# Editing a helical minibinder against a Microcoleus ATPase

The starting design is a 64-residue minibinder with four helices. It lies against a largely helical surface of an ATPase from an unclassified Microcoleus, and the target sequence used here may be only one domain of that protein.

Target: MREENLADEETWETLIAIYQGNPLWLELTATLIRELFDGRVAEFLQCEMPILDEGLQFQLSLAFGRLTQPELAAMSYLADRTEPVAVSQILNKIQLSPSELVNAVRSLKNRFLLDAIEQEKITLFSLNPVLKQYVKTHYS

Starting design: SRALRRALEDPDLFLAFLTFIAGRIYAKGGSPESRREVAEEFARDEDAILRFFEERMRRVARAQ

Co-folded model of the target and the binder:
Amino acid sequence: MREENLADEETWETLIAIYQGNPLWLELTATLIRELFDGRVAEFLQCEMPILDEGLQFQLSLAFGRLTQPELAAMSYLADRTEPVAVSQILNKIQLSPSELVNAVRSLKNRFLLDAIEQEKITLFSLNPVLKQYVKTHYS
Amino acid sequence: SRALRRALEDPDLFLAFLTFIAGRIYAKGGSPESRREVAEEFARDEDAILRFFEERMRRVARAQ
Repeated sequence: MREENLADEETWETLIAIYQGNPLWLELTATLIRELFDGRVAEFLQCEMPILDEGLQFQLSLAFGRLTQPELAAMSYLADRTEPVAVSQILNKIQLSPSELVNAVRSLKNRFLLDAIEQEKITLFSLNPVLKQYVKTHYS
Repeated sequence: SRALRRALEDPDLFLAFLTFIAGRIYAKGGSPESRREVAEEFARDEDAILRFFEERMRRVARAQ
């Protein structure tokens, strides 16, 4: 029978308190999953910690605060789409030069802010629903 | 796996993973039951998590 001790409970409480406003919570959460859950994300999700609500919103604010105006314009356009779209469709609808758009899309891809699917030999882009909602709320 | 562990150490990729998980949870209503359902789905198909990371890591390697 596994026995939970006081040290484990203090560790969880400490991490929860740190997470609420800690700008490094991403590294703490990754360490948590690796060290306490041996990489098992399913066990992490069962902890019912508030990380996926408040901590995620804070980390999104930091990540979006680093985006350039061309990157934000591309994200805002994608947030209004109901279907994945090609780069050519984005270029036709926003006021960016082709080089600005290409650089913005590449940067967004490198930061994993875009979902991509290939359809008929064309790459289409979309936003995760959480990112869509964040953009709609903060960058309309 | 080794790829998963390395992906968890990349802050941008880890944030993307958390938004992926949160998106799945909120699509199911965002309740404690939704979290349990998503956890059970990943327990039944751990390859889905690996596919998420492998696809994203492959895109970054190609762009670099």

Binder helix 2 forms the middle of the interface. Its Phe14, Leu15 and Leu18 cover a mostly nonpolar stretch that includes target Trp25, Leu26, Ile33, Leu52 and Leu60, while its Thr19 meets target Asn128, Val130 and Leu131. Around it, helix 1 touches target Ile33 and Arg34, helix 3 rests on target Leu45, and helix 4 reaches target Phe112.

The structures and binding effects described here, however plausible, are predictions rather than measurements. Each design is made from, and compared with, the best one so far, called the template. Edits always refer to binder residues.

## Design 1: p.Phe17Met/p.Arg59Glu

In the template, Phe17 packs against target Val41, and Arg59 against target Ala116. Introducing these edits lowers the binder's predicted affinity, and the template stays. No reliable pose emerges, so the new contacts are unknown. The altered shape at position 17 or the reversed charge at position 59 could be responsible.

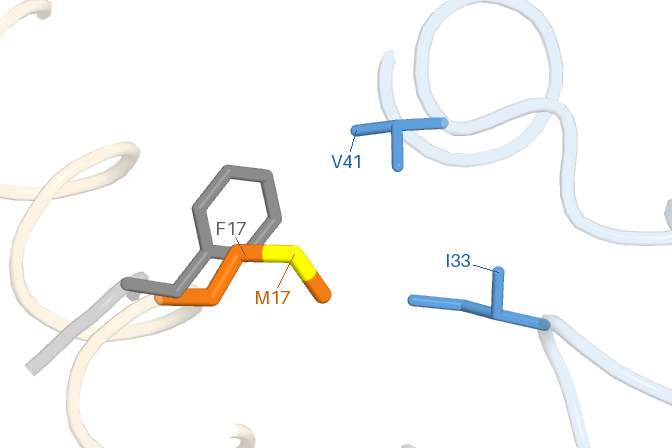
The p.Phe17Met edit is laid onto the template's pose near target Ile33 and Val41, with the old side chain gray, the new one orange and target residues blue. Dashes in these pictures mark polar contacts in a single prediction; some don't hold up in repeat predictions, and the text doesn't count them.

## Design 2: p.Ala16Val/p.Ala22Leu/p.Tyr26Arg/p.Arg35Phe

Ala16 sits against target Phe112, and Ala22 grazes target Leu56 and Val130. Tyr26 hydrogen-bonds to target Asp53, while Arg35 lightly touches target Glu48, Met49 and Asp53. The predicted effect on binding is strongly unfavorable, and the edits are dropped. The binder cannot be placed with confidence. Enlarging two alanines may crowd the interface, and phenylalanine seems a poor match for the acidic residues near position 35.

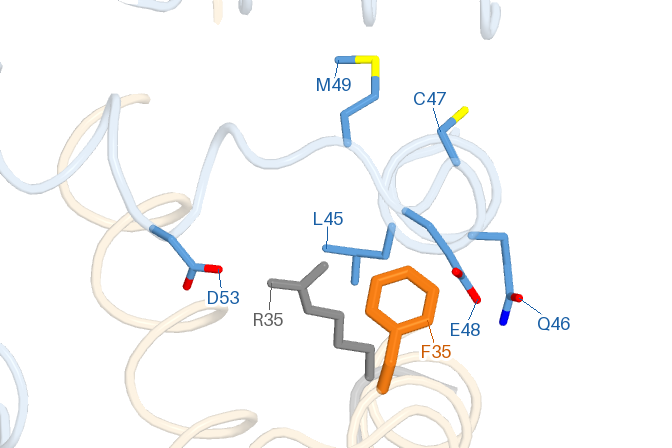
The p.Arg35Phe edit is superimposed on the template's pose beside target Leu45, Glu48, Met49 and Asp53.

## Design 3: p.Arg5Asn/p.Leu13Phe/p.Leu15Glu

Arg5 contacts target Arg34, Leu13 contacts target Phe112, and Leu15 lies against target Leu26, Gln59 and Leu60. Relative to the template, this design is predicted to bind far worse, and it is discarded. Its pose is uncertain. Glu15 is a plausible suspect, because a carboxylate placed among leucines gives up water with little in return.

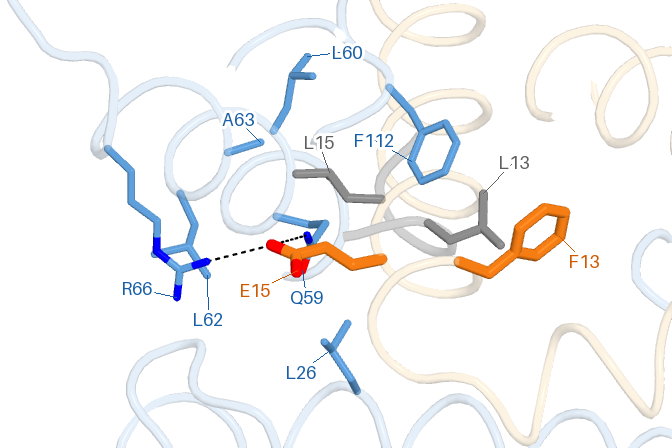
The p.Leu15Glu and p.Leu13Phe edits are shown with target Leu26, Gln59, Leu60 and Phe112.

## Design 4: p.Asp12Leu/p.Phe17Tyr

Asp12 lies against target Arg111 and Phe112, and Phe17 against target Val41. Given these edits, the binder is expected to bind much more weakly, so neither is kept. There is no dependable pose to inspect. Leucine removes a negative charge beside the target's arginine, and tyrosine brings a hydroxyl to a nonpolar contact. Either could be costly.

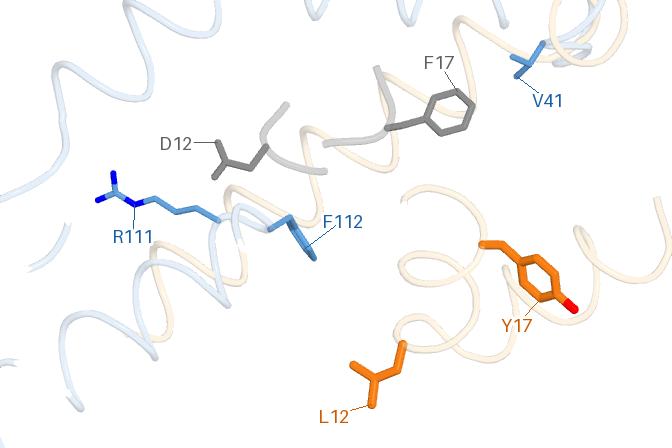
The p.Asp12Leu and p.Phe17Tyr edits are overlaid on the template's pose with target Val41, Arg111 and Phe112.

## Design 5: p.Phe17Ile/p.Ala39Ile

Phe17 touches target Val41, while Ala39 in helix 3 fits against target Leu45 and Gln46. In this model, the edits appear to leave the binder worse at binding, and the template is unchanged. No convincing pose is found. Isoleucine branches close to the backbone, which may be awkward in these helices, particularly in a space previously filled by alanine.

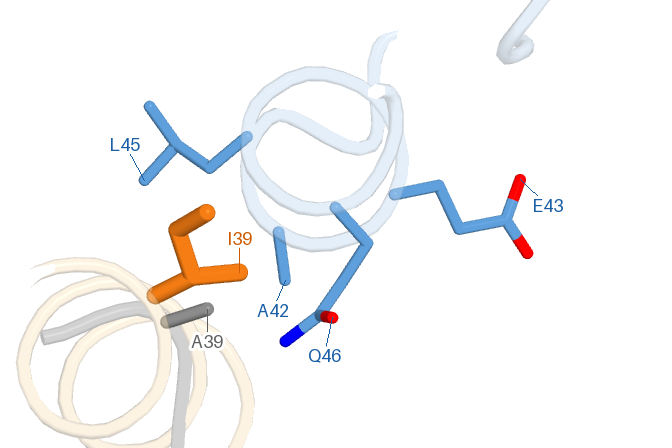
The p.Ala39Ile edit is placed on the template's pose next to target Ala42, Leu45 and Gln46.

## Design 6: p.Arg5Lys/p.Asp12Asn/p.Leu13Glu/p.Ala39Glu

Arg5 meets target Arg34, Asp12 meets target Arg111 and Phe112, and Leu13 also leans on that phenylalanine. Ala39 rests on target Leu45 and Gln46. Introducing this set sharply lowers predicted affinity, and it is abandoned. The pose is unresolved, but two nonpolar contacts now carry charges, which probably suits neither target Phe112 nor target Leu45.

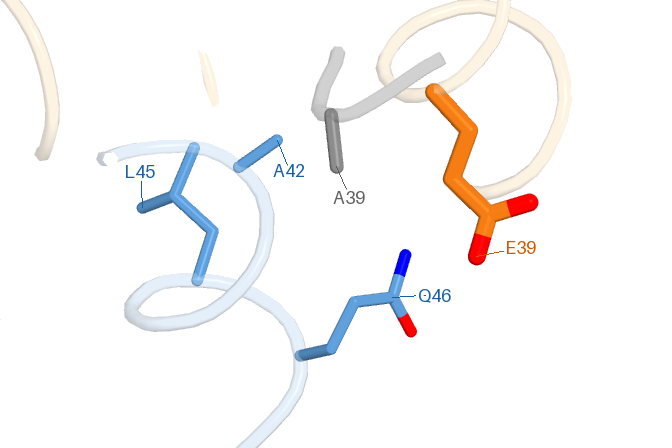
The p.Ala39Glu edit is mapped onto the template's pose beside target Ala42, Leu45 and Gln46.

## Design 7: p.Asp12Glu/p.Asp45Ala

Asp12 packs against target Arg111 and Phe112, whereas binder Asp45 lies in a loop and makes no lasting target contact. The computed effect is highly unfavorable, so the template stands. No trustworthy pose is available to explain it. Position 12 may be sensitive to length even when its charge is preserved, or Asp45 may support the binder's own fold.

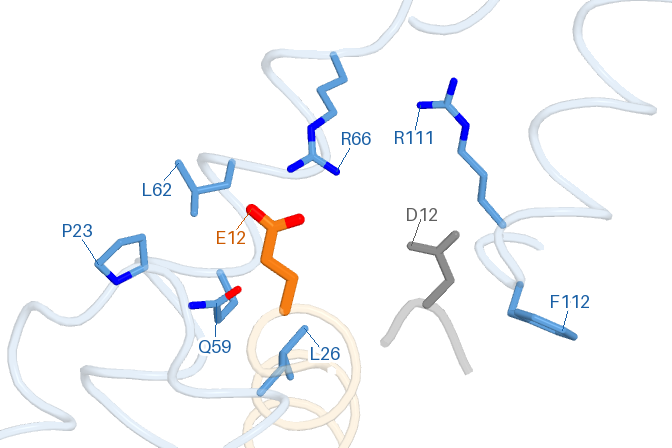
The p.Asp12Glu edit is laid onto the template's pose among target Leu26, Arg66, Arg111 and Phe112.

## Design 8: p.Phe14Met/p.Arg56Ala

Phe14 nestles against target Leu26, Thr29, Ala30 and Ile33. Arg56 lies on target Phe112 and forms a salt bridge with target Asp115. Relative to the template, this design is predicted to bind worse, and it is set aside. Its placement is uncertain. Flexible methionine may fill the site less well than a flat ring, and alanine is probably too short to cover target Phe112.

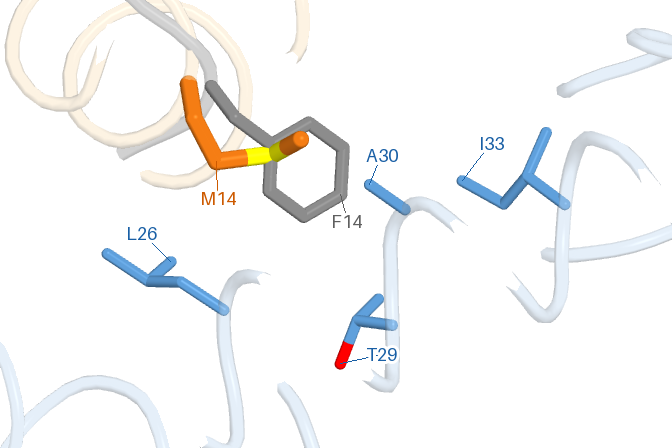
The p.Phe14Met edit is superimposed on the template's pose with target Leu26, Thr29, Ala30 and Ile33.

## Design 9: p.Asp10Glu/p.Phe20Ile/p.Tyr26Val/p.Arg56His

Asp10 brushes target Phe112, and Phe20 brushes target Asn128. Tyr26 hydrogen-bonds to target Asp53, and Arg56 engages target Phe112 and Asp115. With these edits, the binder is expected to bind far worse, so none is retained. Without a secure pose the cause is unclear, although two more branched side chains in helix 2 might destabilize it.

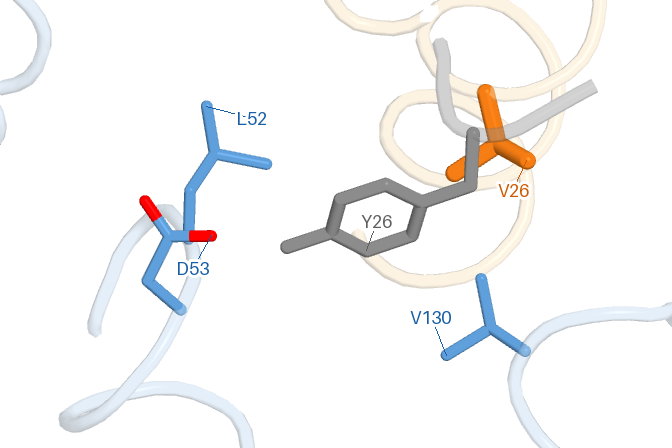
The p.Tyr26Val edit is shown with target Leu52, Asp53 and Val130.

## Design 10: p.Leu8Phe/p.Tyr26Gln

Leu8 in helix 1 packs against target Ile33, and Tyr26 makes its hydrogen bond to target Asp53. In this model, the edits appear to leave the binder better at binding, and the design becomes the template.

Phe8 spreads across target Ala30, Ile33 and Arg34. Gln26 gives up the hydrogen bond and only skims target Pro129 and Val130, so that bond seems dispensable. Elsewhere, Arg35 gains a hydrogen bond to the backbone of target Leu45. Either the broader ring contact or this new bond could contribute.

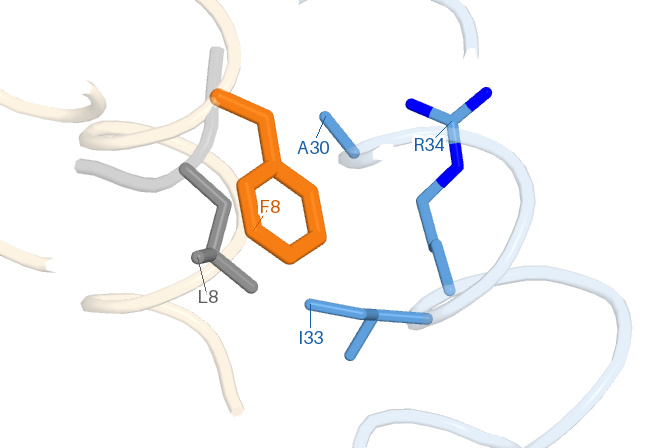
The p.Leu8Phe edit is shown against target Ala30, Ile33 and Arg34.

## Design 11: p.Phe8Leu/p.Thr19Ile/p.Val60Arg

Phe8 covers target Ala30, Ile33 and Arg34. Thr19 packs against target Asn128, Val130 and Leu131, with a backbone hydrogen bond to the asparagine, and Val60 touches target Phe112. Introducing these edits raises predicted affinity, and all three pass into the template.

Leu8 retains only target Ala30. Ile19 loses the hydrogen bond but keeps the packing and reaches target Leu60, which Leu15 releases. Arg60 still lies on target Phe112 and also hydrogen-bonds to the backbone of target Asn110. Better nonpolar filling at position 19 and arginine's longer reach may together outweigh the losses.

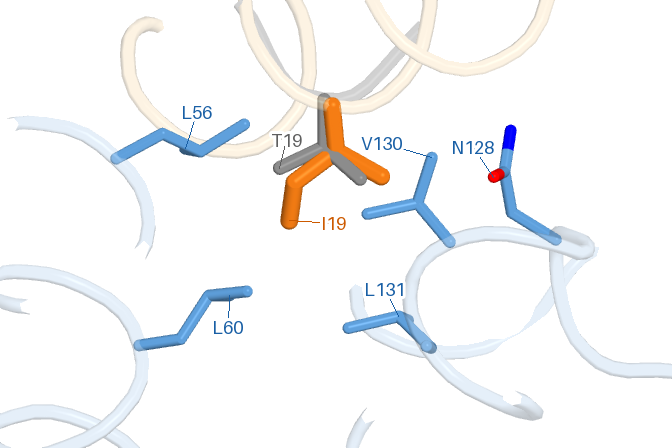
The p.Thr19Ile edit is shown among target Leu56, Leu60, Asn128, Val130 and Leu131.

## Design 12: p.Leu4Phe/p.Leu15Arg/p.Ile19Ala/p.Arg35Ile

Leu4 contacts target Ile33 and Gly39, Leu15 contacts target Leu26, and Ile19 fills the site by target Leu60, Val130 and Leu131. Arg35 hydrogen-bonds to the backbone of target Leu45, Cys47 and Met49. The predicted effect is strongly unfavorable, and the template is retained. No clear pose results. A charge at position 15, a cavity at 19 and the loss of hydrogen-bond donors at 35 are all plausible causes.

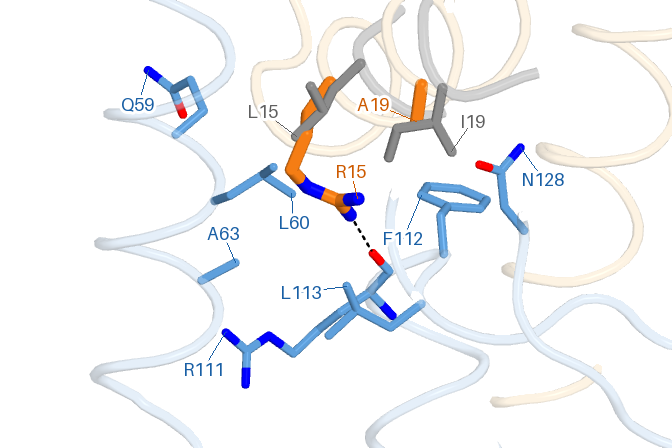
The p.Leu15Arg and p.Ile19Ala edits are shown with target Gln59, Leu60, Phe112 and Asn128.

## Design 13: p.Leu8Phe/p.Phe17Leu/p.Gly23Ser/p.Ala63Asn

Leu8 rests on target Ala30, and Phe17 on target Val41. Gly23 makes only glancing contact with target Asn128 and Val130, as does Ala63 with target Lys109. Relative to the template, this design is predicted to bind better, and it takes over that role.

Phe8 now packs against target Ile33 and Val41, while Leu17 keeps just a light touch on the valine. Ser23 hydrogen-bonds to target Asn128. Asn63 hydrogen-bonds to target Lys109, Asn110 and the backbone of Arg106, although Arg60 loses its bond to target Asn110. The gain may come from small polar side chains finding partners at the rim, with Phe8 covering what position 17 gives up.

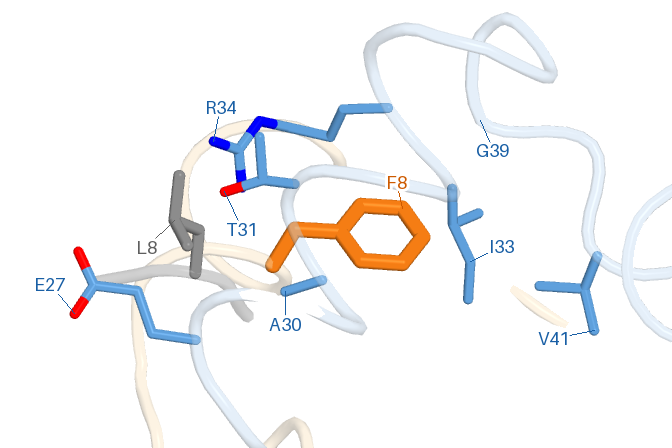
The p.Leu8Phe edit is shown near target Ala30, Ile33, Arg34 and Val41.

## Design 14: p.Leu15Ile/p.Ile19Leu/p.Ala43Asp

Leu15 touches target Leu26, Ile19 touches target Leu60, Asn128, Val130 and Leu131, and Ala43 grazes target Ala42. Given these edits, the binder is expected to bind about as well as before, so the template stays.

Ile15 adds target Gln59. Leu19 trades target Leu60 for Leu56 and makes a backbone hydrogen bond to target Asn128, while Asp43 remains peripheral. Leu18 exchanges target Trp25 for Leu56, and Arg35 loses its bond to target Met49. Swapping nonpolar isomers seems to rearrange the packing with little net change.

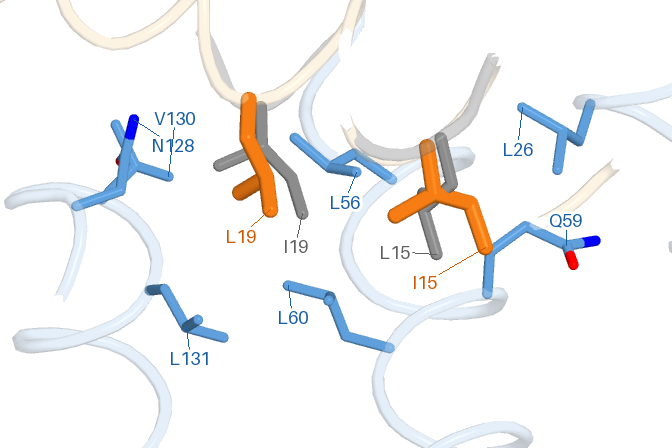
The p.Ile19Leu and p.Leu15Ile edits are shown with target Leu26, Leu56, Gln59, Leu60, Asn128 and Val130.

## Design 15: p.Pro11Ala/p.Phe14Met/p.Arg35Asn/p.Ala43Met

Pro11 skims target Leu26, and Ala43 skims target Ala42. Phe14 occupies its site between target Leu26 and Ile33, while Arg35 hydrogen-bonds to the backbone of target Leu45 and Met49. In this model, the edits appear to leave the binder worse at binding, and they are not kept.

The pose shifts. Met14 meets target Thr31, Met43 meets target Trp25, and Ala11 and Asn35 make no stable contact. Asp12 gains a salt bridge with target Arg66, but Leu15, Leu18 and Ile21 lose target Leu26, Leu52 and Leu45, respectively. Phe14 and Arg35 may therefore help hold the binder in register.

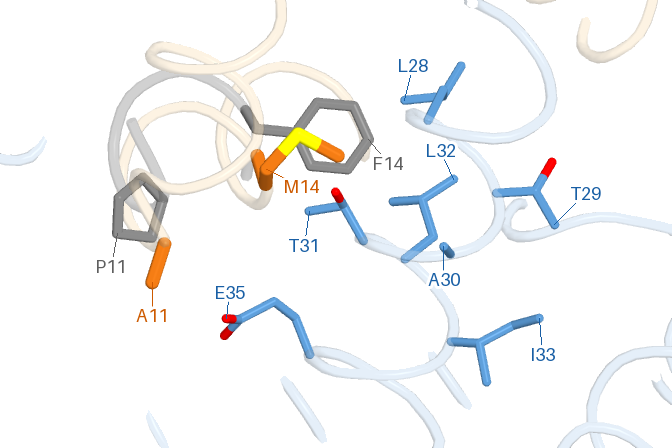
The p.Phe14Met and p.Pro11Ala edits are shown near target Thr29, Ala30, Thr31 and Ile33.

## Design 16: p.Phe8Leu/p.Ile19Glu/p.Leu50Glu

Phe8 covers target Ile33 and Val41, Ile19 sits against target Leu60, Asn128, Val130 and Leu131, and Leu50 has no regular target partner. Introducing these edits greatly lowers predicted affinity, and they are dropped.

Leu8 merely brushes target Thr31, and Glu50 stays clear of the target. Glu19 hydrogen-bonds to target Asn128 but loses target Leu60, leaving a charge against target Val130 and Leu131. Asp12, Leu18 and Arg60 also lose packing. Since design 11 accommodates Leu8, the charge at position 19 is a likelier cause, though Glu50 could also disturb the fold.

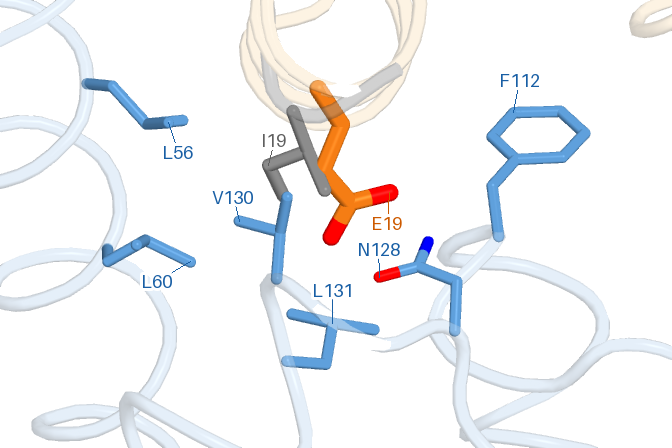
The p.Ile19Glu edit is shown among target Leu56, Leu60, Asn128, Val130 and Leu131.

## What the target wants from a binder

The best design overall is design 13: SRALRRAFEDPDLFLALLIFIASRIQAKGGSPESRREVAEEFARDEDAILRFFEERMRRRARNQ

It carries p.Leu8Phe/p.Phe17Leu/p.Thr19Ile/p.Gly23Ser/p.Tyr26Gln/p.Val60Arg/p.Ala63Asn relative to the start. It is predicted to bind far better, and its interface is modelled with confidence.

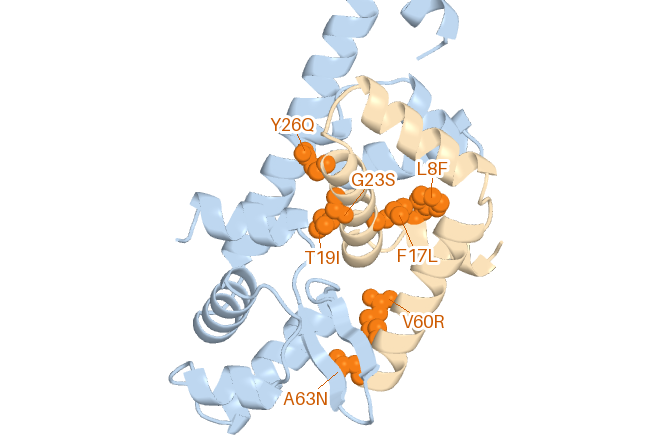
The final complex shows the target in pale blue and the binder in pale orange, with side chains that differ from the start as orange spheres.

Because the edits always come in groups, preferences at individual positions remain inferences. The predictions favor a nonpolar center on binder helix 2: Phe14 against target Leu26 and Ile33, Leu18 against target Trp25 and Leu52, and leucine or isoleucine at positions 15 and 19. Beside it, Phe8 covers target Ile33 and Val41, and Ile21, Ala39 and Phe42 meet target Leu45. Binder Asp12, Leu13, Ala16, Arg56 and Arg60 surround target Phe112.

At the rim, the predictions favor hydrogen-bonding side chains: Ser23 for target Asn128, Arg35 for the backbone of target Leu45 and Met49, and Asn63 for target Lys109 and Asn110. Binder Arg36 adds a salt bridge with target Glu48.

The changes to avoid, on these predictions, are charges at binder positions 13, 15 and 19, larger side chains at Ala16 and Ala39, and replacement of Asp12, Phe14, Arg35 or Arg56.